# Mutating a two-helix minibinder against a NUDIX domain protein

The surface this binder covers, on a NUDIX domain-containing protein from Ignavigranum ruoffiae, is built from strands, an adjoining loop and a stretch of helix. The strands offer hydrophobic side chains, exposed backbone groups and a few charges. The loop is rich in glutamate, and the helix presents a lysine and a tyrosine.

Target sequence: MKQTDKIQAREPKEKACGAVLFTRNHEEINYLLIEDQHGTFGFPKGHVEANESEVETALREIEEEVDVRPRLLANFRKVERYILPEKNNAEKENIYFLGEFDQEEIKIQEEEVRHALILPYQACLKYLQFESKKQLLQEANEFLRKNINQLDYL

The binder has 64 residues and meets the target with two helices.

Starting binder sequence: SIIERQMKEVYRKFFKLIQELDKQFRDGKITEEEFDKRFKALREEEDAELEPLRKLLKAEEAAQ

Here is the predicted structure of the unmutated complex.
């Protein structure tokens, strides 16, 4: 095997895709938060499967985890990256879109999701434990505030 | 297993209670402070019911 820079340049990445999901109740915007089995609040996402695009992965995982079929917005795509020490320092990449749904009841996949909440922006911030998730939501909320009267869907 | 089934029953019970509470908040029937307090209480009750089942499940798996 040749130099470590070739191996390092081709190291496997773990890639997941999902979305920040919002719904409108009159003029109020609410977001779907999920709690995983470890008690961490965040947004639905899951691993890319063979031959899927990022959008296909996000839509499939959202439907699997929360039984929601959102309309994803154009021009919103955010990336969260970190290292997984337990997987030989593999790079983890989470891609988040922004999507609109119009369901009142949420059904969850019990193995992945412990609870789901639909809350306004400020309430969501109290439950999100990680700064990266708060920042992601802030970016989604600002995007919606600026574009709510002219949303462009994929 | 019987233990896993019992855990699922606890999970489903509290999921329903929490969804009902979340809807009450969205419908304006309770304040955000009331939602936070009741949500915390339901989560503590759920954990209290799940904890003994988690211990039994660990013991069952170790006996295999």
């Amino acid at each position: 095997m040749k130099q470590t820079d070739k191996i390092q340049a081709r190291e496997p990445k773990e890639k997941a895709c999902g979305a920040v999901l919002f719904t409108r109740n009159h003029e109020e915007i609410n977001y779907l938060l999920i709690e995983d089995q470890h008690g961490t609040f965040g947004f639905p996402k899951g691993h890319v499967e063979a031959n899927e695009s990022e959008v296909e992965t996000a839509l499939r995982e959202i439907e699997e985890e929360v039984d929601v079929r959102p309309r994803l917005l154009a021009n919103f795509r955010k990336v969260e990256r970190y290292i997984l020490p337990e997987k030989n320092n593999a790079e983890k990449e989470n891609i988040y879109f922004l999507g609109e749904f119009d369901q009142e009841e949420i059904k969850i996949q019990e193995e992945e999701v412990r609870h789901a909440l639909i809350l306004p922006y400020q309430a969501c911030l109290k439950y999100l434990q990680f700064e990266s998730k708060k920042q992601l939501l802030q970016e989604a909320n600002e995007f919606l505030r600026k574009n709510i009267n002219q949303l462009d869907y994929l | 297993s019987i233990i896993e089934r019992q855990m699922k029953e606890v999970y489903r019970k509290f999921f329903k209670l929490i969804q009902e509470l979340d809807k009450q908040f969205r419908d304006g029937k309770i304040t955000e402070e009331e939602f936070d307090k009741r949500f915390k209480a339901l989560r503590e009750e759920e954990d209290a019911e799940l904890e003994p089942l988690r211990k039994l499940l660990k013991a069952e798996e170790a006996a295999q």

Every structure and binding outcome here is inferred by computation, and none is measured. Each variant is made from the best design so far, the incumbent, and compared with it. Mutations are always in the binder, and target residues are identified as such.

## Arg54Gln

Arg54, in helix 2, lies close to another positive charge, target Arg114. Relative to the starting design, Arg54Gln seems to leave predicted complex formation unaffected. Glutamine makes no lasting target contact, so the repulsion it removes is probably minor. Arg54 stays.

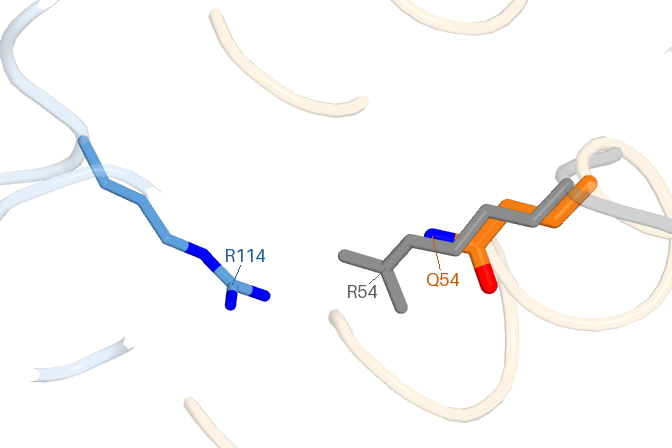
Arg54Gln beside target Arg114, with the old side chain in gray, the new one in orange and the target in blue. Here and below, any dashes link polar atoms that lie close in one sampled model; some don't hold up in repeat predictions, and the text doesn't count them.

## Leu50Glu

Leu50, in helix 2, has no persistent contact with the target. Predicted affinity following Leu50Glu turns out lower. The glutamate forms a salt bridge with target Arg114, but binder Arg12 stops resting against target Glu110. Binder Glu46 and Asp47 already pair with that arginine, so another acid may mostly crowd negative charges together. Leu50 stays.

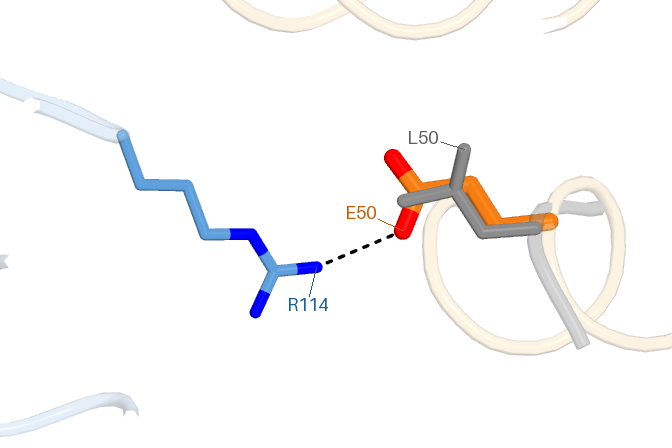
Leu50Glu beside target Arg114.

## Phe15Ile

Phe15, in helix 1, lies against target Ile106, Ile108 and His115. With the incumbent as reference, Phe15Ile is computed to be equivalent. Isoleucine reaches only target Ile108, which suggests that a smaller hydrophobic group suffices here. The mutation is not carried forward.

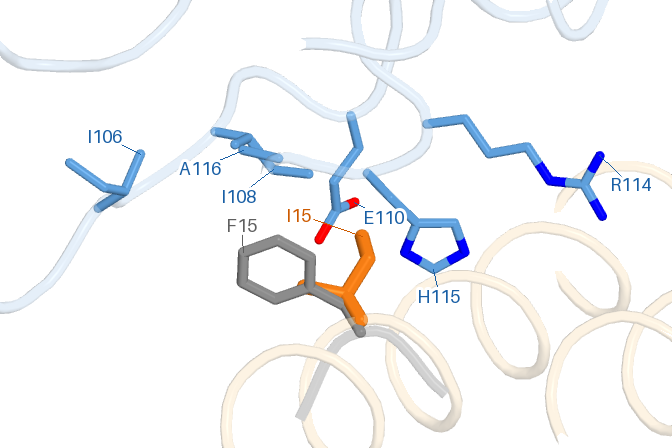
Phe15Ile among target residues including Ile106, Ile108 and His115.

## Arg43Gln

Arg43, in helix 2, forms a salt bridge with target Glu35 while sitting near the like charge of target Arg114. The Arg43Gln variant is predicted to leave the binder far less able to bind. It cannot be placed reliably on the target, so its contacts are unknown. A plausible inference is that the salt bridge anchors helix 2 and neutral glutamine cannot stand in. Arg43 stays.

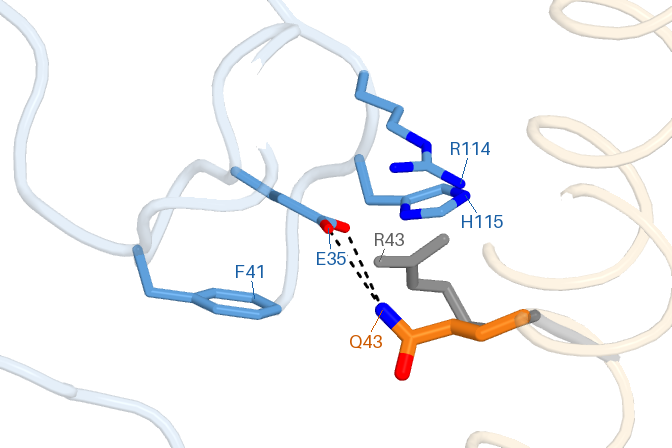
Arg43Gln with target Glu35, Phe41, Arg114 and His115.

## Arg26Glu

Arg26, in helix 1, leans on target Ile118. The expected effect of Arg26Glu on affinity is strongly detrimental. Glutamate touches the same isoleucine, so the contacts do not explain the loss. The reversed charge may be unwelcome near target Glu104. Arg26 is retained.

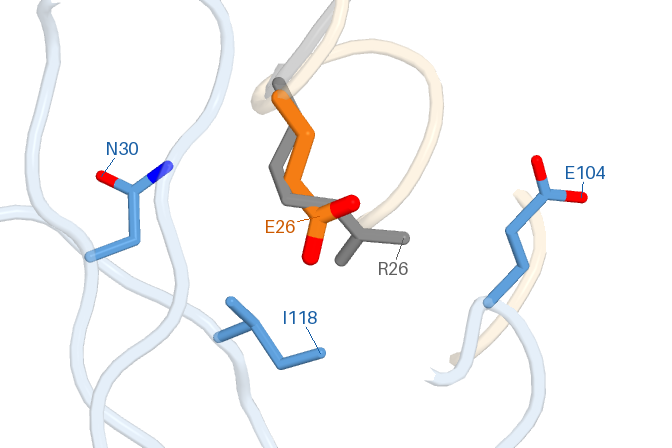
Arg26Glu with target Asn30, Glu104 and Ile118.

## Asp22Met

Asp22, in helix 1, sits against target Leu117 and hydrogen-bonds to the backbone of target Ile118. Relative to the incumbent, Asp22Met is predicted to disfavor complex formation.

Methionine touches both residues but loses the hydrogen bond. Binder Gln19 also loses its bond to the backbone of target Ile106, while binder Arg26 and Phe35 lose contact with target Ile118 and Leu117, respectively. The longer, nonpolar side chain seems to disturb the fit of its neighbors. The incumbent stands.

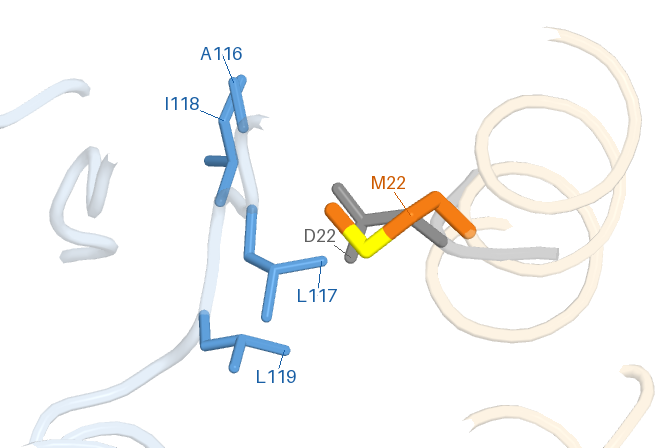
Asp22Met beside target Ala116, Leu117, Ile118 and Leu119.

## Tyr11Arg

Tyr11, in helix 1, only grazes target Gln37. Computed affinity following Tyr11Arg turns out higher. Arginine makes the same marginal contact, so direct interactions offer no explanation. Its positive charge may suit the acidic target loop around Glu110, since electrostatic attraction does not require touching. This variant becomes the incumbent.

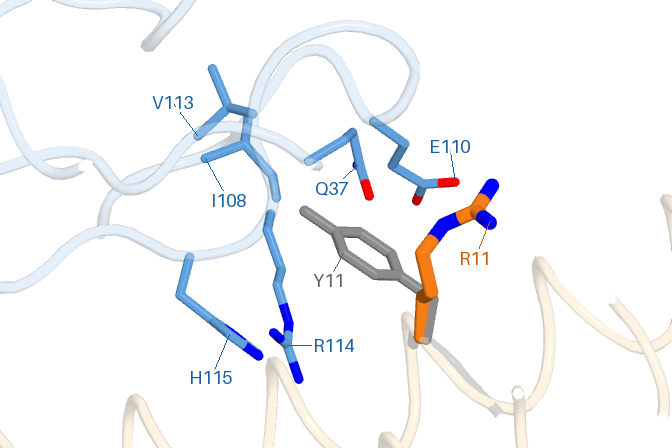
Tyr11Arg with target residues including Gln37, Glu110 and Val113.

## Asp22Asn

In the incumbent, which now carries Arg11, Asp22 touches target Leu117 and Ile118 and hydrogen-bonds to the latter's backbone. Against that reference, Asp22Asn is computed to be better.

Asparagine keeps the backbone bond and the packing against target Leu117. Binder Gln19 gains a hydrogen bond to the backbone of target Ala116, and binder Asp36 settles against target Tyr127, although binder Lys23 loses its salt bridge to target Glu104. An amide is about the size of aspartate's carboxylate, costs less to bury, and can donate as well as accept hydrogen bonds, which may suit an exposed strand. The new incumbent carries Tyr11Arg + Asp22Asn.

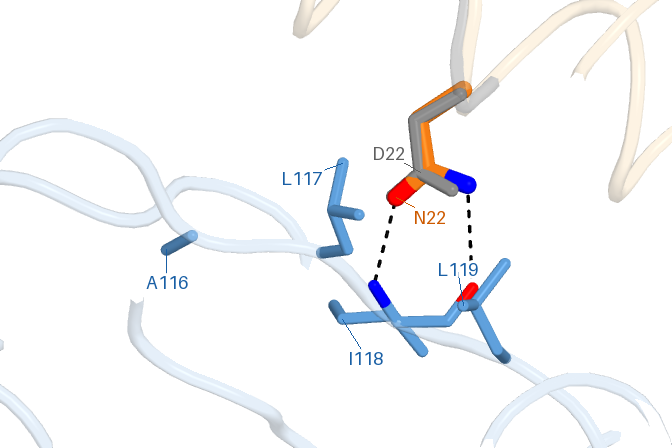
Asp22Asn beside target Ala116, Leu117, Ile118 and Leu119.

## Ile3Thr

Ile3, near the start of helix 1, makes no lasting target contact. The Ile3Thr variant is expected to leave the binder just as able to bind. Threonine also stays clear of the target, which probably explains the tolerance. Ile3 stays.

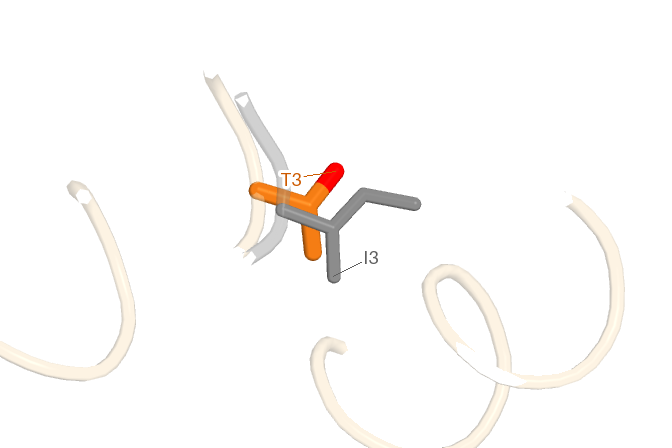
Ile3Thr, with no target residue close enough to be drawn.

## Asn22Tyr

Asn22 rests on target Leu117 and bonds to the backbone of target Ile118. The predicted effect of Asn22Tyr on affinity is strongly detrimental.

Tyrosine touches both residues and keeps a backbone hydrogen bond, and binder Arg43 gains contact with target Phe41. Along helix 1, however, Phe15, Phe25 and Arg26 lose their contacts with target His115, Leu119 and Ile118, respectively. As with methionine, a large side chain appears to fit at its neighbors' expense, and a hydrogen bond does not compensate. Asn22 stays.

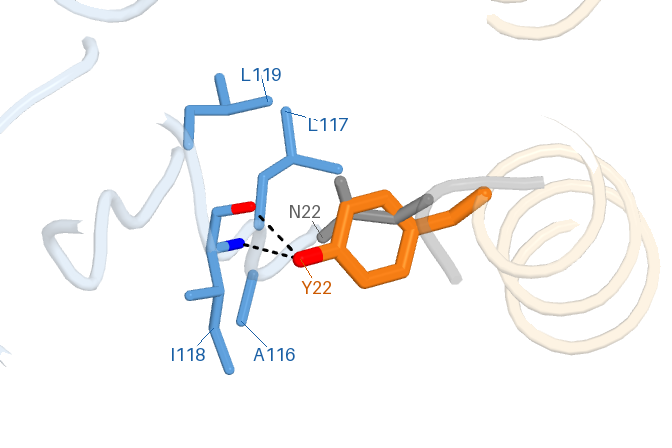
Asn22Tyr beside target Ala116, Leu117, Ile118 and Leu119.

## Lys16Ala

Lys16, in helix 1, has no regular partner on the target. Relative to the incumbent, Lys16Ala seems to leave modelled complex formation unaffected. Alanine finds no partner either, and as a good helix former it probably preserves the local structure. The mutation is not adopted.

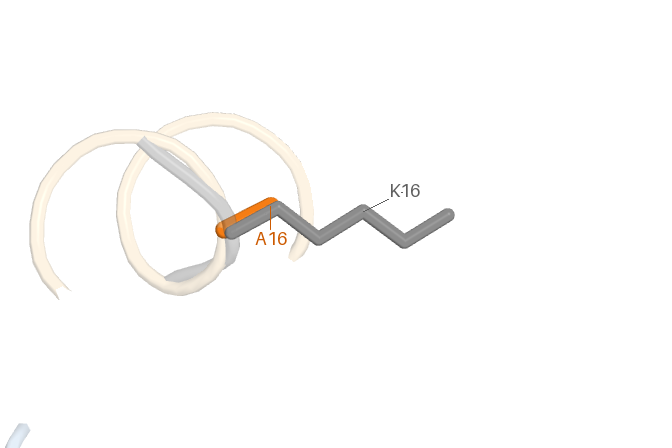
Lys16Ala, with no target residue within drawing distance.

## Lys58Ala

Lys58 lies late in helix 2, without sustained target contact. Predicted affinity following Lys58Ala turns out essentially unchanged. Alanine is likewise out of reach, suggesting that this charge contributes little to the interface. Lys58 stays.

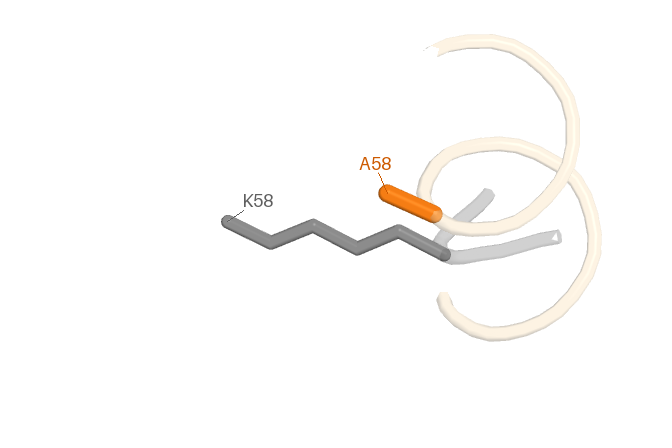
Lys58Ala, with no target residue near enough to show.

## Lys8Thr

Lys8, in helix 1, brushes target Glu110 and Glu111. Set against the incumbent, Lys8Thr is computed to be equivalent. Threonine brushes only target Glu110, and binder Lys23 regains its salt bridge with target Glu104. Lying near acids apparently does not make this lysine important. The incumbent is unchanged.

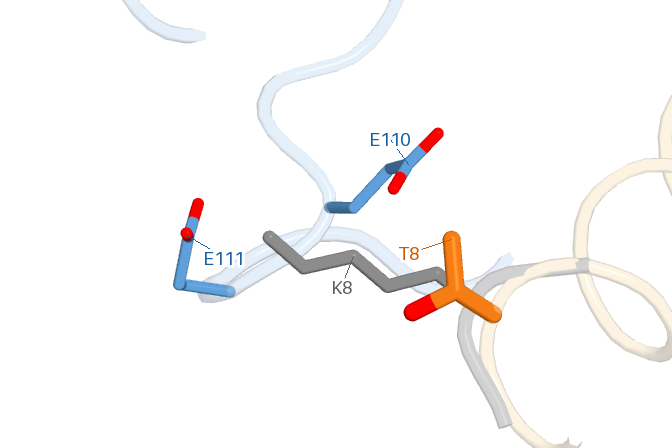
Lys8Thr with target Glu110 and Glu111.

## Phe14Gln

Phe14, in helix 1, makes glancing contact with target His115. The Phe14Gln variant is predicted to bind about as well as the incumbent. Glutamine keeps that faint contact, while binder Arg11 comes to lie against target Glu110 and bonds to the backbones of target Glu110 and Val113. The ring seems dispensable, and the added bonds bring no evident net benefit. Phe14 stays.

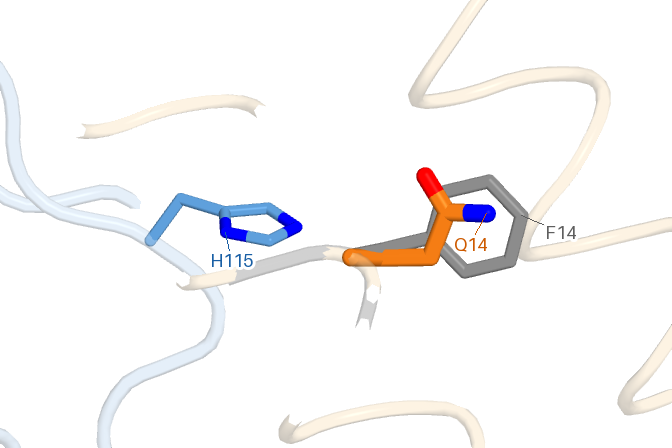
Phe14Gln beside target His115.

## Glu32Gln

Glu32, in helix 2, lies against Ala123 and Lys126 of the target helix and forms a salt bridge with that lysine. No effect on affinity is expected from Glu32Gln. Glutamine keeps only the contact with target Ala123, which binder Phe25 now also reaches, while binder Phe15 loses target His115. The salt bridge may be expendable because it is exposed to water. Glu32 stays.

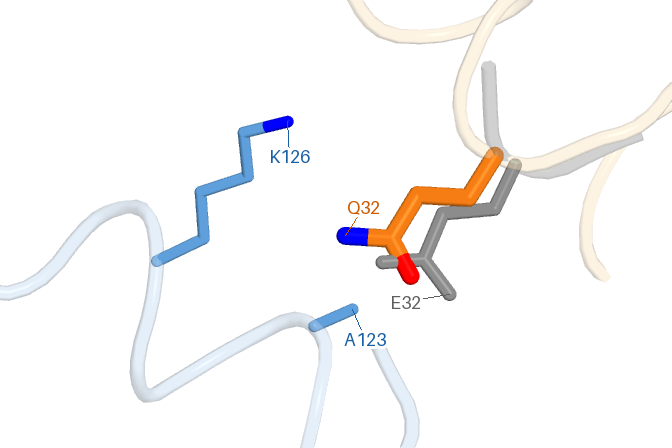
Glu32Gln with target Ala123 and Lys126.

## Phe35His

Phe35, in helix 2, nestles among target Leu117, Leu119 and Tyr127. Relative to the incumbent, Phe35His is predicted to strongly disfavor complex formation.

Histidine keeps only target Leu119. Binder Asn22 loses its bond to the backbone of target Ile118, and binder Arg12 and Phe15 lose their packing against target Glu110 and His115, respectively. New bonds from binder Arg11 to the backbones of target Glu110, Val113 and Arg114 do not make up for this. The smaller, polar ring is probably a poor cover for the hydrophobic patch. Phe35 is retained.

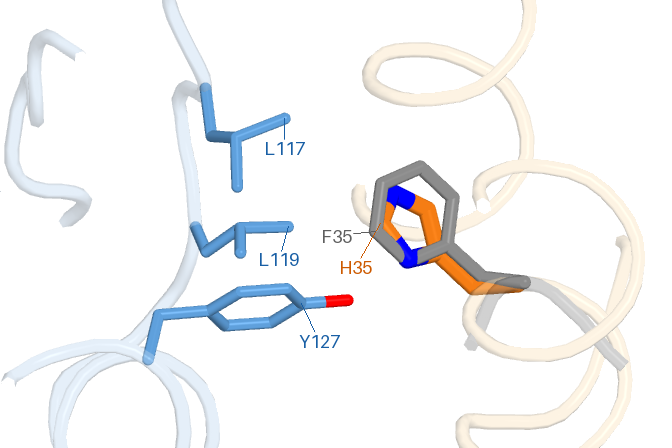
Phe35His with target Leu117, Leu119 and Tyr127.

## Glu32Arg

Glu32 touches target Ala123 and pairs with target Lys126, and this mutation reverses its charge. Modelled affinity following Glu32Arg turns out about the same. Arginine lies against both residues, putting like charges close together, and binder Asp36 loses its own salt bridge to that lysine. Together with Glu32Gln, this suggests that charge pairing with target Lys126 matters little. The incumbent stands.

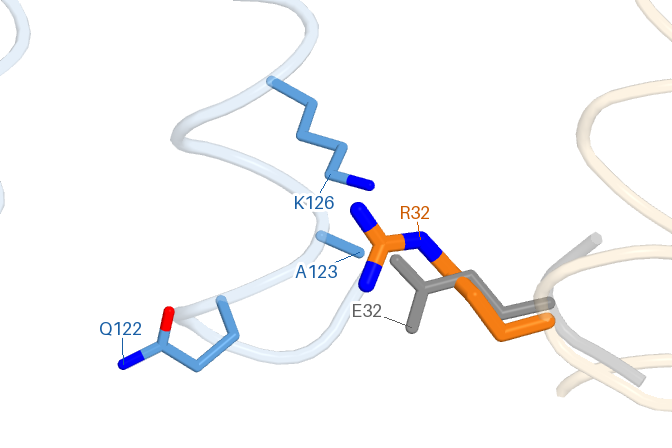
Glu32Arg with target Gln122, Ala123 and Lys126.

## Lys8Arg

Lys8 has only light contact with target Glu110 and Glu111. With the incumbent as reference, Lys8Arg is computed to be equivalent. Arginine just grazes target Glu110, and binder Asp36 loses its packing against target Tyr127. Lysine, threonine and arginine fare alike, as would fit a peripheral position. Lys8 stays.

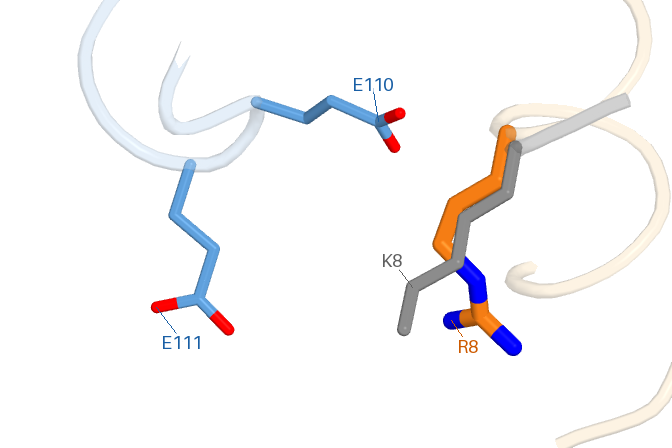
Lys8Arg with target Glu110 and Glu111.

## The resulting design: Tyr11Arg + Asp22Asn

The best design overall carries Tyr11Arg + Asp22Asn. It is predicted to bind better than the starting design, and its interface is modelled with confidence.

Final binder sequence: SIIERQMKEVRRKFFKLIQELNKQFRDGKITEEEFDKRFKALREEEDAELEPLRKLLKAEEAAQ

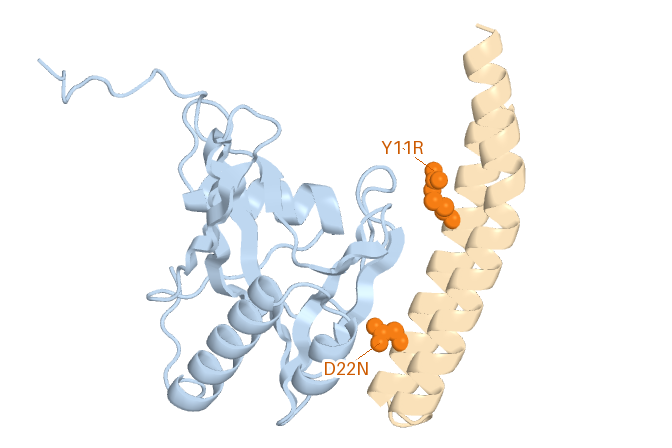
The whole final complex, with the target pale blue, the binder pale orange and the side chains of Tyr11Arg + Asp22Asn as orange spheres.

## What this target wants from a binder

The predictions favor hydrophobic cover for target Leu117, Leu119 and Tyr127. Binder Phe35 supplies it far better than histidine does, and binder Phe25 and Phe39 share the patch, although neither is tested by mutation. Next to it, binder position 22 is best served by a compact polar side chain that bonds to the backbone of target Ile118. Asparagine is preferred to aspartate, and both to the bulkier methionine and tyrosine.

The predictions also favor arginine at particular binder positions: at 43, opposite target Glu35, and at 11 and 26, where the reasons are less certain. Binder Glu46 and Asp47 pair with target Arg114, and binder Arg12 with target Glu110, but their individual importance is untested.

The changes to avoid, on these predictions, are a polar ring at binder position 35, bulk at 22, loss of the positive charge at 43, and an acid at 26 or 50. Binder positions 3, 8, 14, 15, 16, 32, 54 and 58 tolerate the substitutions tried without predicted gain. A new salt bridge or hydrogen bond is not enough in itself to raise predicted affinity, so each mutation is best judged together with what happens to its neighbors.